# Edits to a minibinder against ribosomal protein uS17

The target is small ribosomal subunit protein uS17 from the Parcubacteria group.

Target sequence: MTKEKEKKDNNQVESGQTRLRLLQGKVVGGKMSKTVVVLVNRFKQHPKYKKRYLISKKYKAHNESGQYEVGDRVIIKECRPMSRDKKWIVVEKR

Starting binder sequence: EEYEYDENYIPMMRAAAREMEKVVLEEPPDIVVLGILYDDGSVEYFRFESEEEAEAFVDEFFAQQ

Folding the sequences together gives this model.
């Protein structure tokens, strides 16, 4: 009679890496209630060709009760969508 | 590197970021601006309607040399 034990996976804990994305940018607009527009410059180097490029984009970010004004440097964090157009929140100023 | 802040003190990169800001501020809200940095310090700018389009362009552009 043959008995075969199932091998236990040593797959204990997946890496605790969150898919949290933090971006640093400058407030350039958003006189709307609780929303600011943040300009983010992302510096990148292509891993295969090793050439540098820069991506610049404006993001809408939630400004719950902060007092962020145009010109402020802020950090925004990706979050679950708060509305159809808003997937980022301002988490701190400079 | 995938994301960098202005803590990188290379003057050429800082200057490019300042020029990119001017370009992006004059565009409609959804426009993405791509800047390609050359070794001589020059920057070539391209405009796209999404980040995905900009990245695809970068892949093809660098592949062709």
């Amino acid at each position: 009679m043959t008995k075969e034990k199932e091998k236990k996976d040593n797959n204990q804990v997946e890496s605790g890496q969150t898919r949290l994305r933090l971006l640093q940018g400058k407030v350039v607009g958003g006189k709307m209630s609780k929303t600011v527009v943040v300009l983010v410059n992302r510096f990148k180097q292509h891993p295969k060709y090793k050439k540098r490029y820069l991506i610049s984009k404006k993001y809408k970010a939630h400004n719950e009760s902060g007092q962020y004004e145009v010109g402020d440097r802020v950090i925004i964090k990706e979050c679950r969508p708060m509305s159809r157009d808003k997937k980022w929140i301002v988490v701190e100023k400079r | 590197e995938e994301y960098e802040y202005d803590e990188n003190y290379i003057p050429m990169m800082r200057a490019a970021a300042r020029e990119m800001e001017k370009v992006v501020l004059e565009e409609p809200p959804d426009i993405v601006v791509l800047g390609i940095l050359y070794d001589d310090g020059s920057v070539e700018y391209f405009r796209f309607e999404s980040e995905e389009e900009a990245e695809a362009f970068v892949d093809e552009f660098f592949a062709q040399q």

All structures and outcomes described here are computational predictions of the binding interface, not measurements.

## Round 1: Ala16Met and Phe62Asp

Ala16Met with Phe62Asp is predicted to be severely damaging, and the starting design remains the parent. In the binder's first helix, Met16 packs against target Leu54, which alanine only grazes. In the second helix, Phe62 lies against target His46, Tyr49, Lys51 and Tyr53. Aspartate keeps only His46 and Tyr53, hydrogen-bonding to the latter. A small charged group probably cannot replace a ring on this largely aromatic patch.

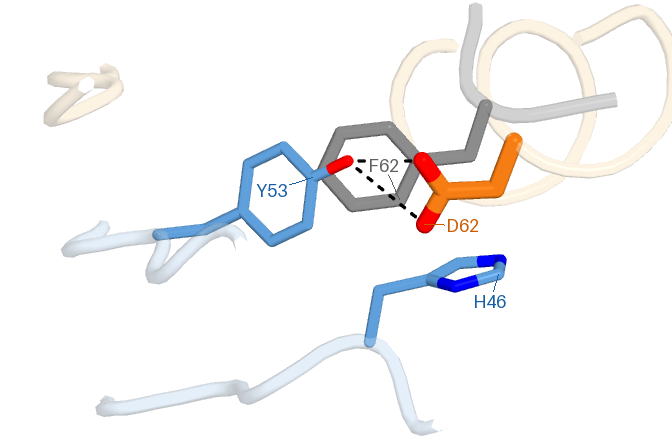
Phe62Asp beside target His46 and Tyr53, with the old binder superposed on the new pose, the old side chain gray, the new one orange and target residues blue. Dashes in these pictures mark polar contacts in a single prediction; the description keeps to bonds found in a majority of the models.

## Round 2: Glu4Tyr and Leu34Lys

The prediction for Glu4Tyr with Leu34Lys is severely damaging, so both are discarded. Binder loop residue Glu4 has no stable contact, whereas Leu34, on the first strand, packs against target Tyr53 and Ile55. The variant cannot be placed reliably on the target. Lysine may be unsuited to this hydrophobic spot on a basic protein, but no contacts are available to confirm that.

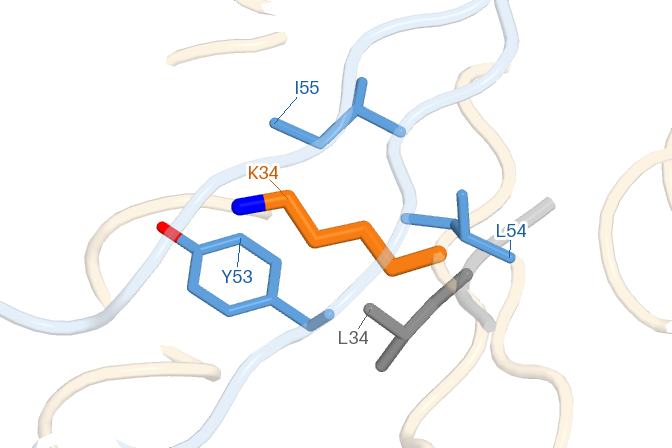
Leu34Lys with target Tyr53, Leu54 and Ile55.

## Round 3: Glu51Val and Ala63Val

Glu51Val and Ala63Val are predicted to be tolerated, leaving the parent in place. Both lie in the binder's second helix. Val51 keeps contact with target Ile55 but gives up the salt bridge to target Arg42, while Val63 turns a marginal contact with target Tyr49 into packing. Binder Glu55 also loses its contacts with target Tyr53. These interactions may be dispensable, or the gain may offset them.

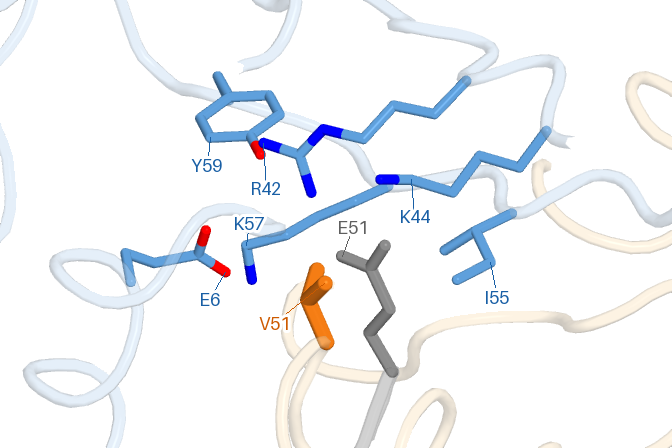
Glu51Val with target Glu6, Arg42, Lys44, Ile55, Lys57 and Tyr59.

## Round 4: Glu1Gln and Asp40Asn

Glu1Gln with Asp40Asn is predicted to be neutral and is not kept. Binder Glu1 only brushes target Phe43, and neither Gln1 nor either residue at binder position 40 makes a lasting contact. These two loop charges appear to contribute little.

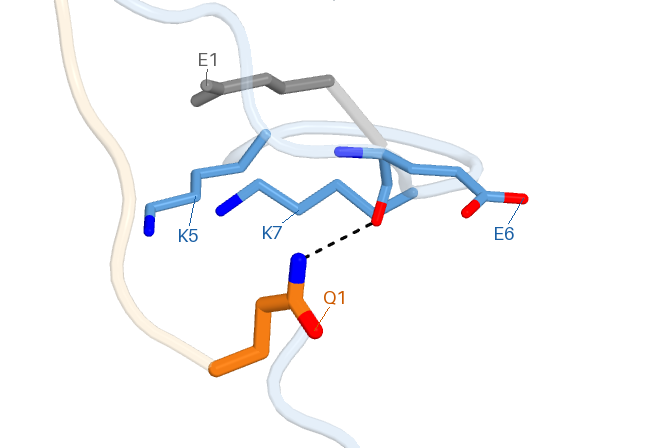
Glu1Gln with target Lys5, Glu6 and Lys7, the old binder superposed on the new pose.

## Round 5: Glu2Asp and Tyr5Glu

Glu2Asp and Tyr5Glu are tolerated in the prediction, and the parent stands. In the binder's N-terminal loop, Glu2 grazes target Arg42 and Lys44, and Tyr5 grazes target Phe43. Neither replacement engages the target consistently, so extra negative charge here seems to offer nothing.

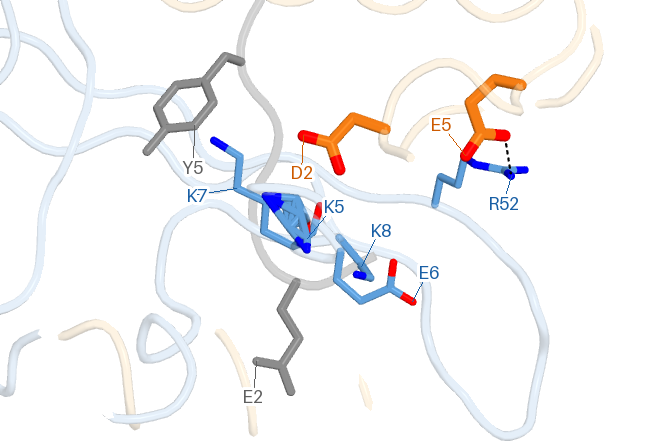
Glu2Asp and Tyr5Glu with target Lys5, Glu6, Lys7, Lys8 and Arg52, the old binder superposed on the new pose.

## Round 6: Glu1Ser and Val58Gly

Combining Glu1Ser with Val58Gly is predicted to be damaging, and both are dropped. Binder Ser1 has no stable contact. Val58, in the binder's second helix, packs against target Tyr53, whereas glycine only skims target His46. Binder Glu55 also leaves Tyr53, gaining a salt bridge to target Arg42. Val58Gly is the likelier cause, since glycine removes packing and tends to destabilize helices.

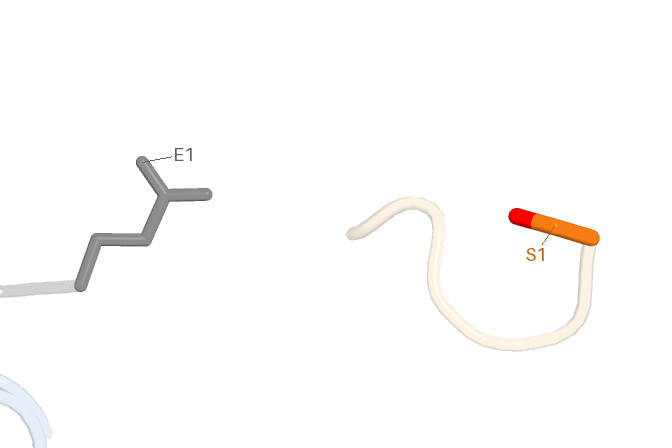
Glu1Ser, with the old binder superposed on the new pose and no target residue near enough to draw.

## Round 7: Glu1Met and Tyr3His

Glu1Met with Tyr3His is predicted to be tolerated, without displacing the parent. Both original binder residues make glancing contact with target Phe43, and neither replacement holds onto the target. The N-terminal loop again looks peripheral.

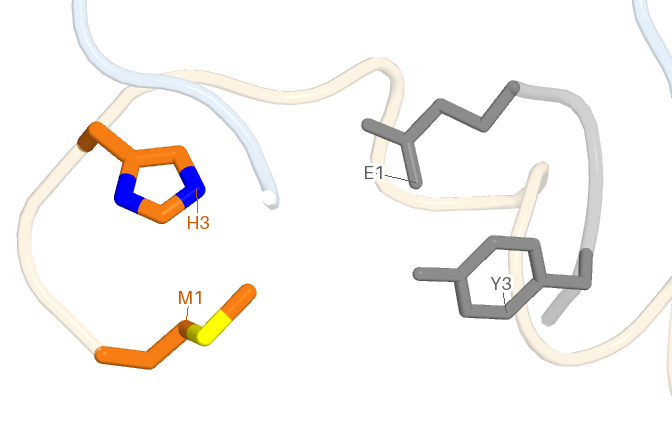
Glu1Met and Tyr3His, with the old binder superposed on the new pose and no target residue within drawing range.

## Round 8: Met20Asn and Leu37Gln

A damaging effect is predicted for Met20Asn with Leu37Gln, and neither is retained. In the binder's first helix, Asn20 trades methionine's packing on target Leu54 for a hydrogen bond to target Ser56. On the binder's first strand, Gln37 loses the backbone hydrogen bond to target Arg52. Lost hydrophobic cover and frayed strand pairing could each contribute.

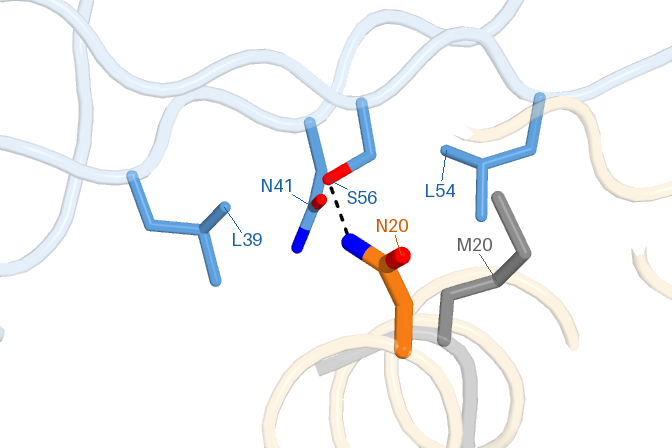
Met20Asn with target Leu39, Asn41, Leu54 and Ser56.

## Round 9: Tyr5Phe and Met13Leu

Tyr5Phe and Met13Leu are predicted to be neutral together, so the parent is unchanged. Leu13, in the binder's first helix, packs against target Phe43 as methionine does, and binder Phe5 settles against the same ring. Additional hydrophobic contact here brings no evident gain.

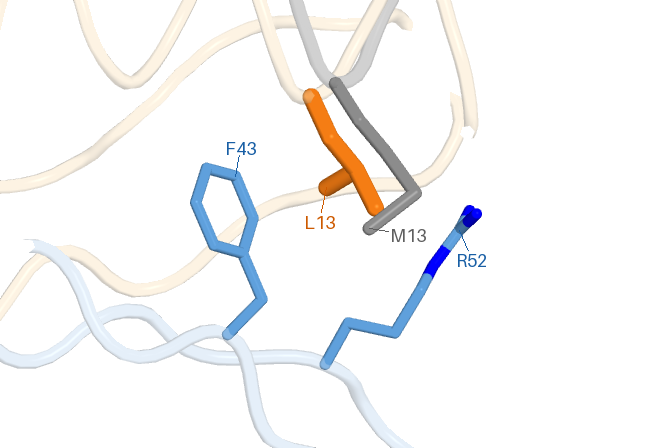
Met13Leu with target Phe43 and Arg52.

## Round 10: Glu2Trp and Val24Glu

Glu2Trp with Val24Glu is predicted to be damaging and is rejected. Binder Trp2 finds no stable partner. Val24, late in the binder's first helix, packs against target Leu39 and Lys58 and makes a backbone hydrogen bond to Lys58. Glutamate still packs on Lys58 and forms a salt bridge with it, but loses the other two interactions. The pose shifts, and binder Leu25 leaves target Val28. The new charge pair apparently does not repay these losses.

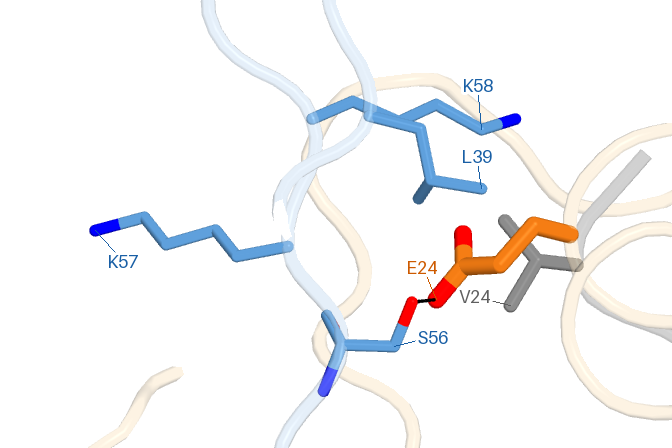
Val24Glu with target Leu39, Ser56, Lys57 and Lys58.

## Round 11: Leu25Tyr and Phe62Arg

Leu25Tyr and Phe62Arg together are damaging in the prediction, and the parent is kept. Binder Tyr25 gives up leucine's packing against target Val28 and makes a backbone hydrogen bond to target Lys58. Binder Arg62 retains only target Tyr49 from the phenylalanine's patch. Replacing Phe62 with either charge thus accompanies a setback, suggesting that the ring matters, although neither edit is tested alone.

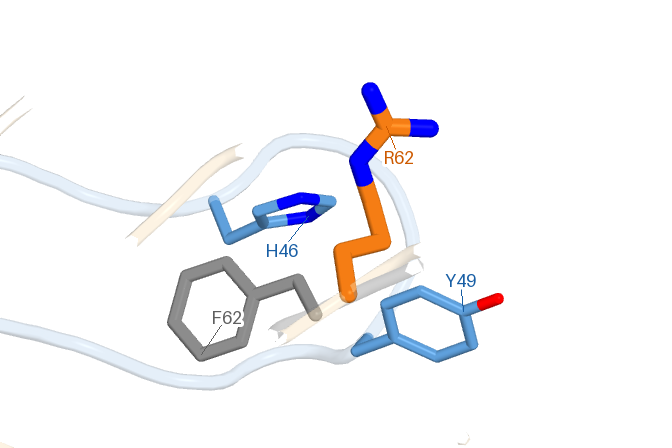
Phe62Arg with target His46 and Tyr49, the old binder superposed on the new pose.

## Round 12: Tyr5Asn and Ala17Tyr

Tyr5Asn with Ala17Tyr is predicted to be tolerated but is not adopted. Binder Asn5 contacts target Arg42. In the binder's first helix, Ala17 packs against target Phe43, whereas tyrosine reaches target Asn41 and Leu54 and hydrogen-bonds to the Phe43 backbone. There is evidently room for a ring, but the contacts do not explain the lack of benefit.

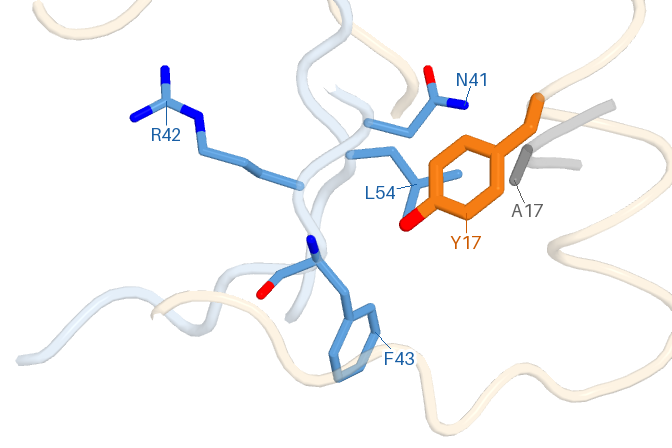
Ala17Tyr with target Asn41, Arg42, Phe43 and Leu54.

## Round 13: Tyr5Val and Val24Ser

The predicted effect of Tyr5Val with Val24Ser is neutral, and the parent stays. Binder Val5 makes no lasting contact. Binder Ser24 no longer packs on target Lys58, but keeps the backbone hydrogen bond to it and the contact with target Leu39, adding a hydrogen bond to target Ser56. A small, uncharged polar residue therefore seems acceptable here.

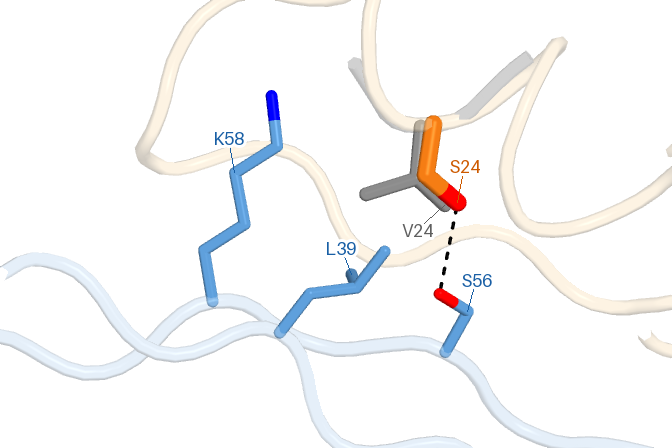
Val24Ser with target Leu39, Ser56 and Lys58, the old binder superposed on the new pose.

## Round 14: Gly35Met and Leu37Val

Gly35Met and Leu37Val are predicted to be tolerated, and neither is carried forward. These binder strand positions keep their backbone hydrogen bonds to target Leu54 and Arg52, respectively, and each adds packing against its partner. Unlike Gln37, valine preserves the strand pairing, which may matter more than the added side-chain contact.

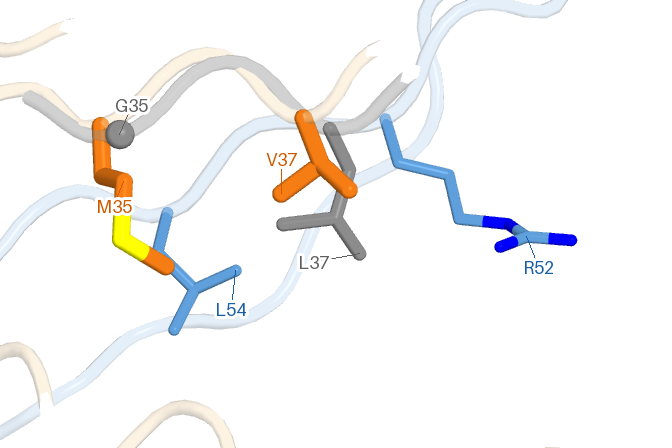
Gly35Met and Leu37Val with target Arg52 and Leu54.

## Round 15: Met20Thr and Val32Gln

Met20Thr with Val32Gln is predicted to be severely damaging and is discarded. Binder Thr20 still packs against target Leu54, and binder Gln32, on the first strand, against target Lys57. Binder Glu51 and Glu55 lose contacts with target Ile55 and Tyr53, but similar losses occur in tolerated rounds. The contacts therefore do not explain so large an effect. Threonine's poor helix propensity and glutamine's weaker strand preference are possible contributors.

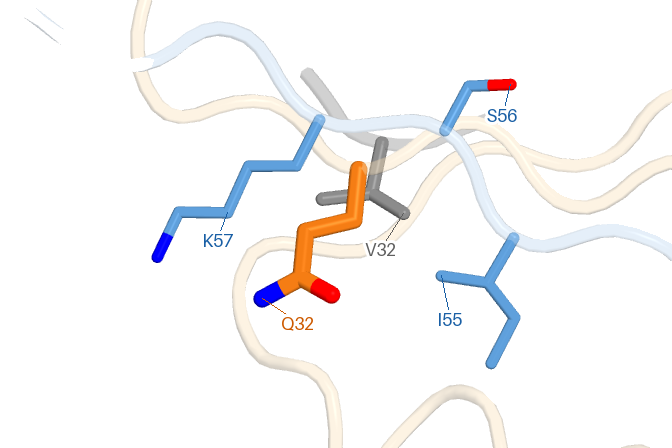
Val32Gln with target Ile55, Ser56 and Lys57.

## Round 16: Val24Glu and Glu51Tyr

The pairing of Val24Glu with Glu51Tyr is predicted to be damaging, so the parent remains. Binder Glu24 now only grazes target Lys58 and again loses target Leu39. Binder Tyr51 exchanges the salt bridge to target Arg42 for packing against target Arg42, Ile55 and Lys57 and a hydrogen bond to target Tyr59. Because that bridge is lost harmlessly in round 3, and Glu24 also features in round 10, suspicion falls on Val24Glu.

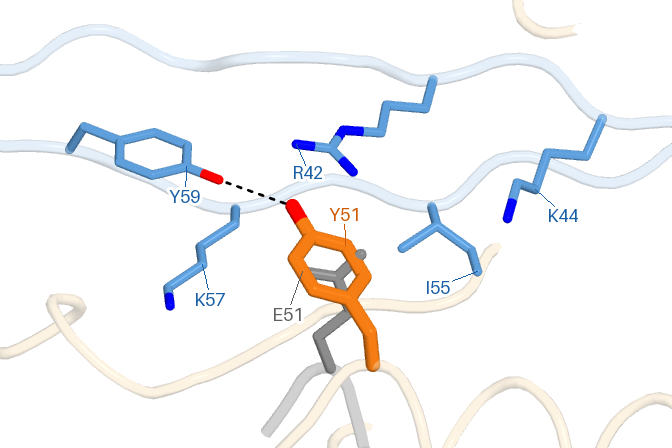
Glu51Tyr with target Arg42, Lys44, Ile55, Lys57 and Tyr59.

## Round 17: Met13Arg and Val24Met

Met13Arg with Val24Met is predicted to be advantageous, and this variant becomes the parent. Binder Arg13 preserves the packing against target Phe43. Binder Met24 keeps all of valine's interactions with target Leu39 and Lys58 and extends to target Ser56 and Lys57. Elsewhere, binder Ala16, Glu21 and Leu37 gain packing on target Phe43, Lys26 and Leu54, respectively. A long, uncharged side chain plausibly fills the space at position 24 better, though Arg13 may share the credit.

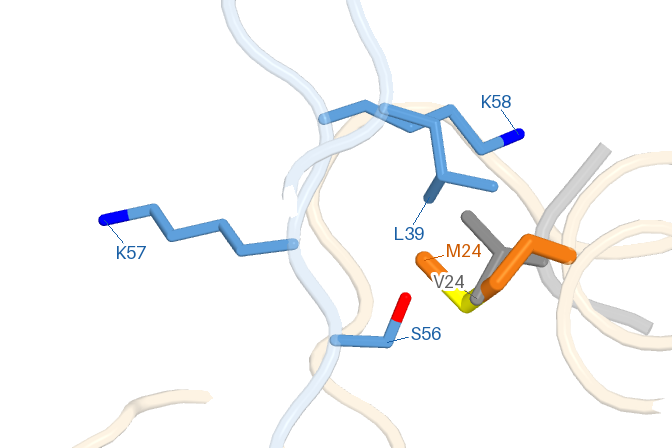
Val24Met with target Leu39, Ser56, Lys57 and Lys58, the old binder superposed on the new pose.

## Round 18: Glu1Gln and Pro29Met

For Glu1Gln with Pro29Met, the prediction is advantageous, and both edits enter the parent. Binder position 1 has no stable contact before or after. Pro29, in the loop following the binder's first helix, only brushes target Lys58, whereas methionine packs against target Val37, Lys58, Tyr59 and Lys60. Since Glu1Gln belongs to a neutral pair in round 4, the gain probably comes from methionine covering nonpolar surface, including the lysines' aliphatic stems.

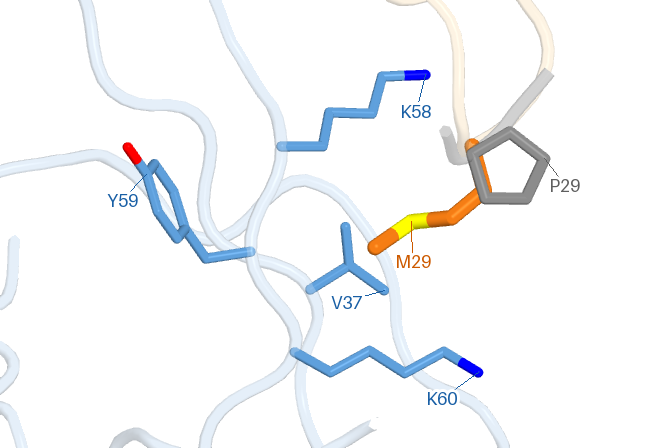
Pro29Met with target Val37, Lys58, Tyr59 and Lys60.

## Round 19: Glu26Gln and Val43Leu

Glu26Gln and Val43Leu are predicted to be tolerated and are not retained. Binder position 26, in the first helix, stays free of stable contacts. Leu43, on the binder's second strand, just reaches target Leu54, while binder Leu37 loses packing against target Tyr53 and Leu54. Both edited positions appear marginal to the interface.

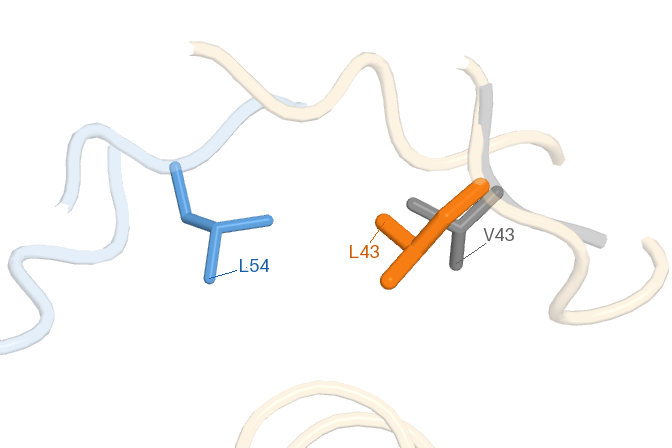
Val43Leu with target Leu54.

## Final design

The best design is that of round 18, carrying Glu1Gln, Met13Arg, Val24Met and Pro29Met. Its interface is modelled with confidence and is predicted to be far better than the starting one.

Final binder sequence: QEYEYDENYIPMRRAAAREMEKVMLEEPMDIVVLGILYDDGSVEYFRFESEEEAEAFVDEFFAQQ

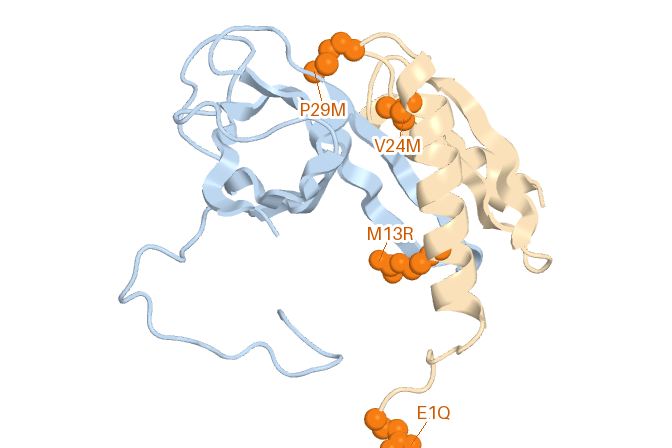
The final complex, with the target pale blue, the binder pale orange and side chains that differ from the start shown as orange spheres.

## What the target wants from a binder

The predictions favor a binder strand whose positions 33, 35 and 37 pair through the backbone with target Ser56, Leu54 and Arg52, with hydrophobic side chains at 32, 34 and 37. On one flank, they favor binder Phe62 and Val58 against the patch around target Tyr53. On the other, they favor methionine at binder position 20 over target Leu54, Leu25 against target Val28, and long nonpolar side chains at 24 and 29, spanning target Val37, Leu39 and Ser56 to Lys60.

Binder Glu21, Glu51 and Glu55 form salt bridges with target Lys26, Arg42 and Lys44, although the Glu51 bridge appears expendable. The binder's N-terminal loop is permissive, and position 13 accepts methionine, leucine or arginine against target Phe43.

With the caveat that all edits come in pairs, the predictions argue against charged residues at binder positions 24, 34 and 62, glycine at 58, short polar residues at 20, and glutamine at 32 or 37. Although the target is rich in lysine and arginine, the predicted gains accompany wider nonpolar packing rather than new salt bridges.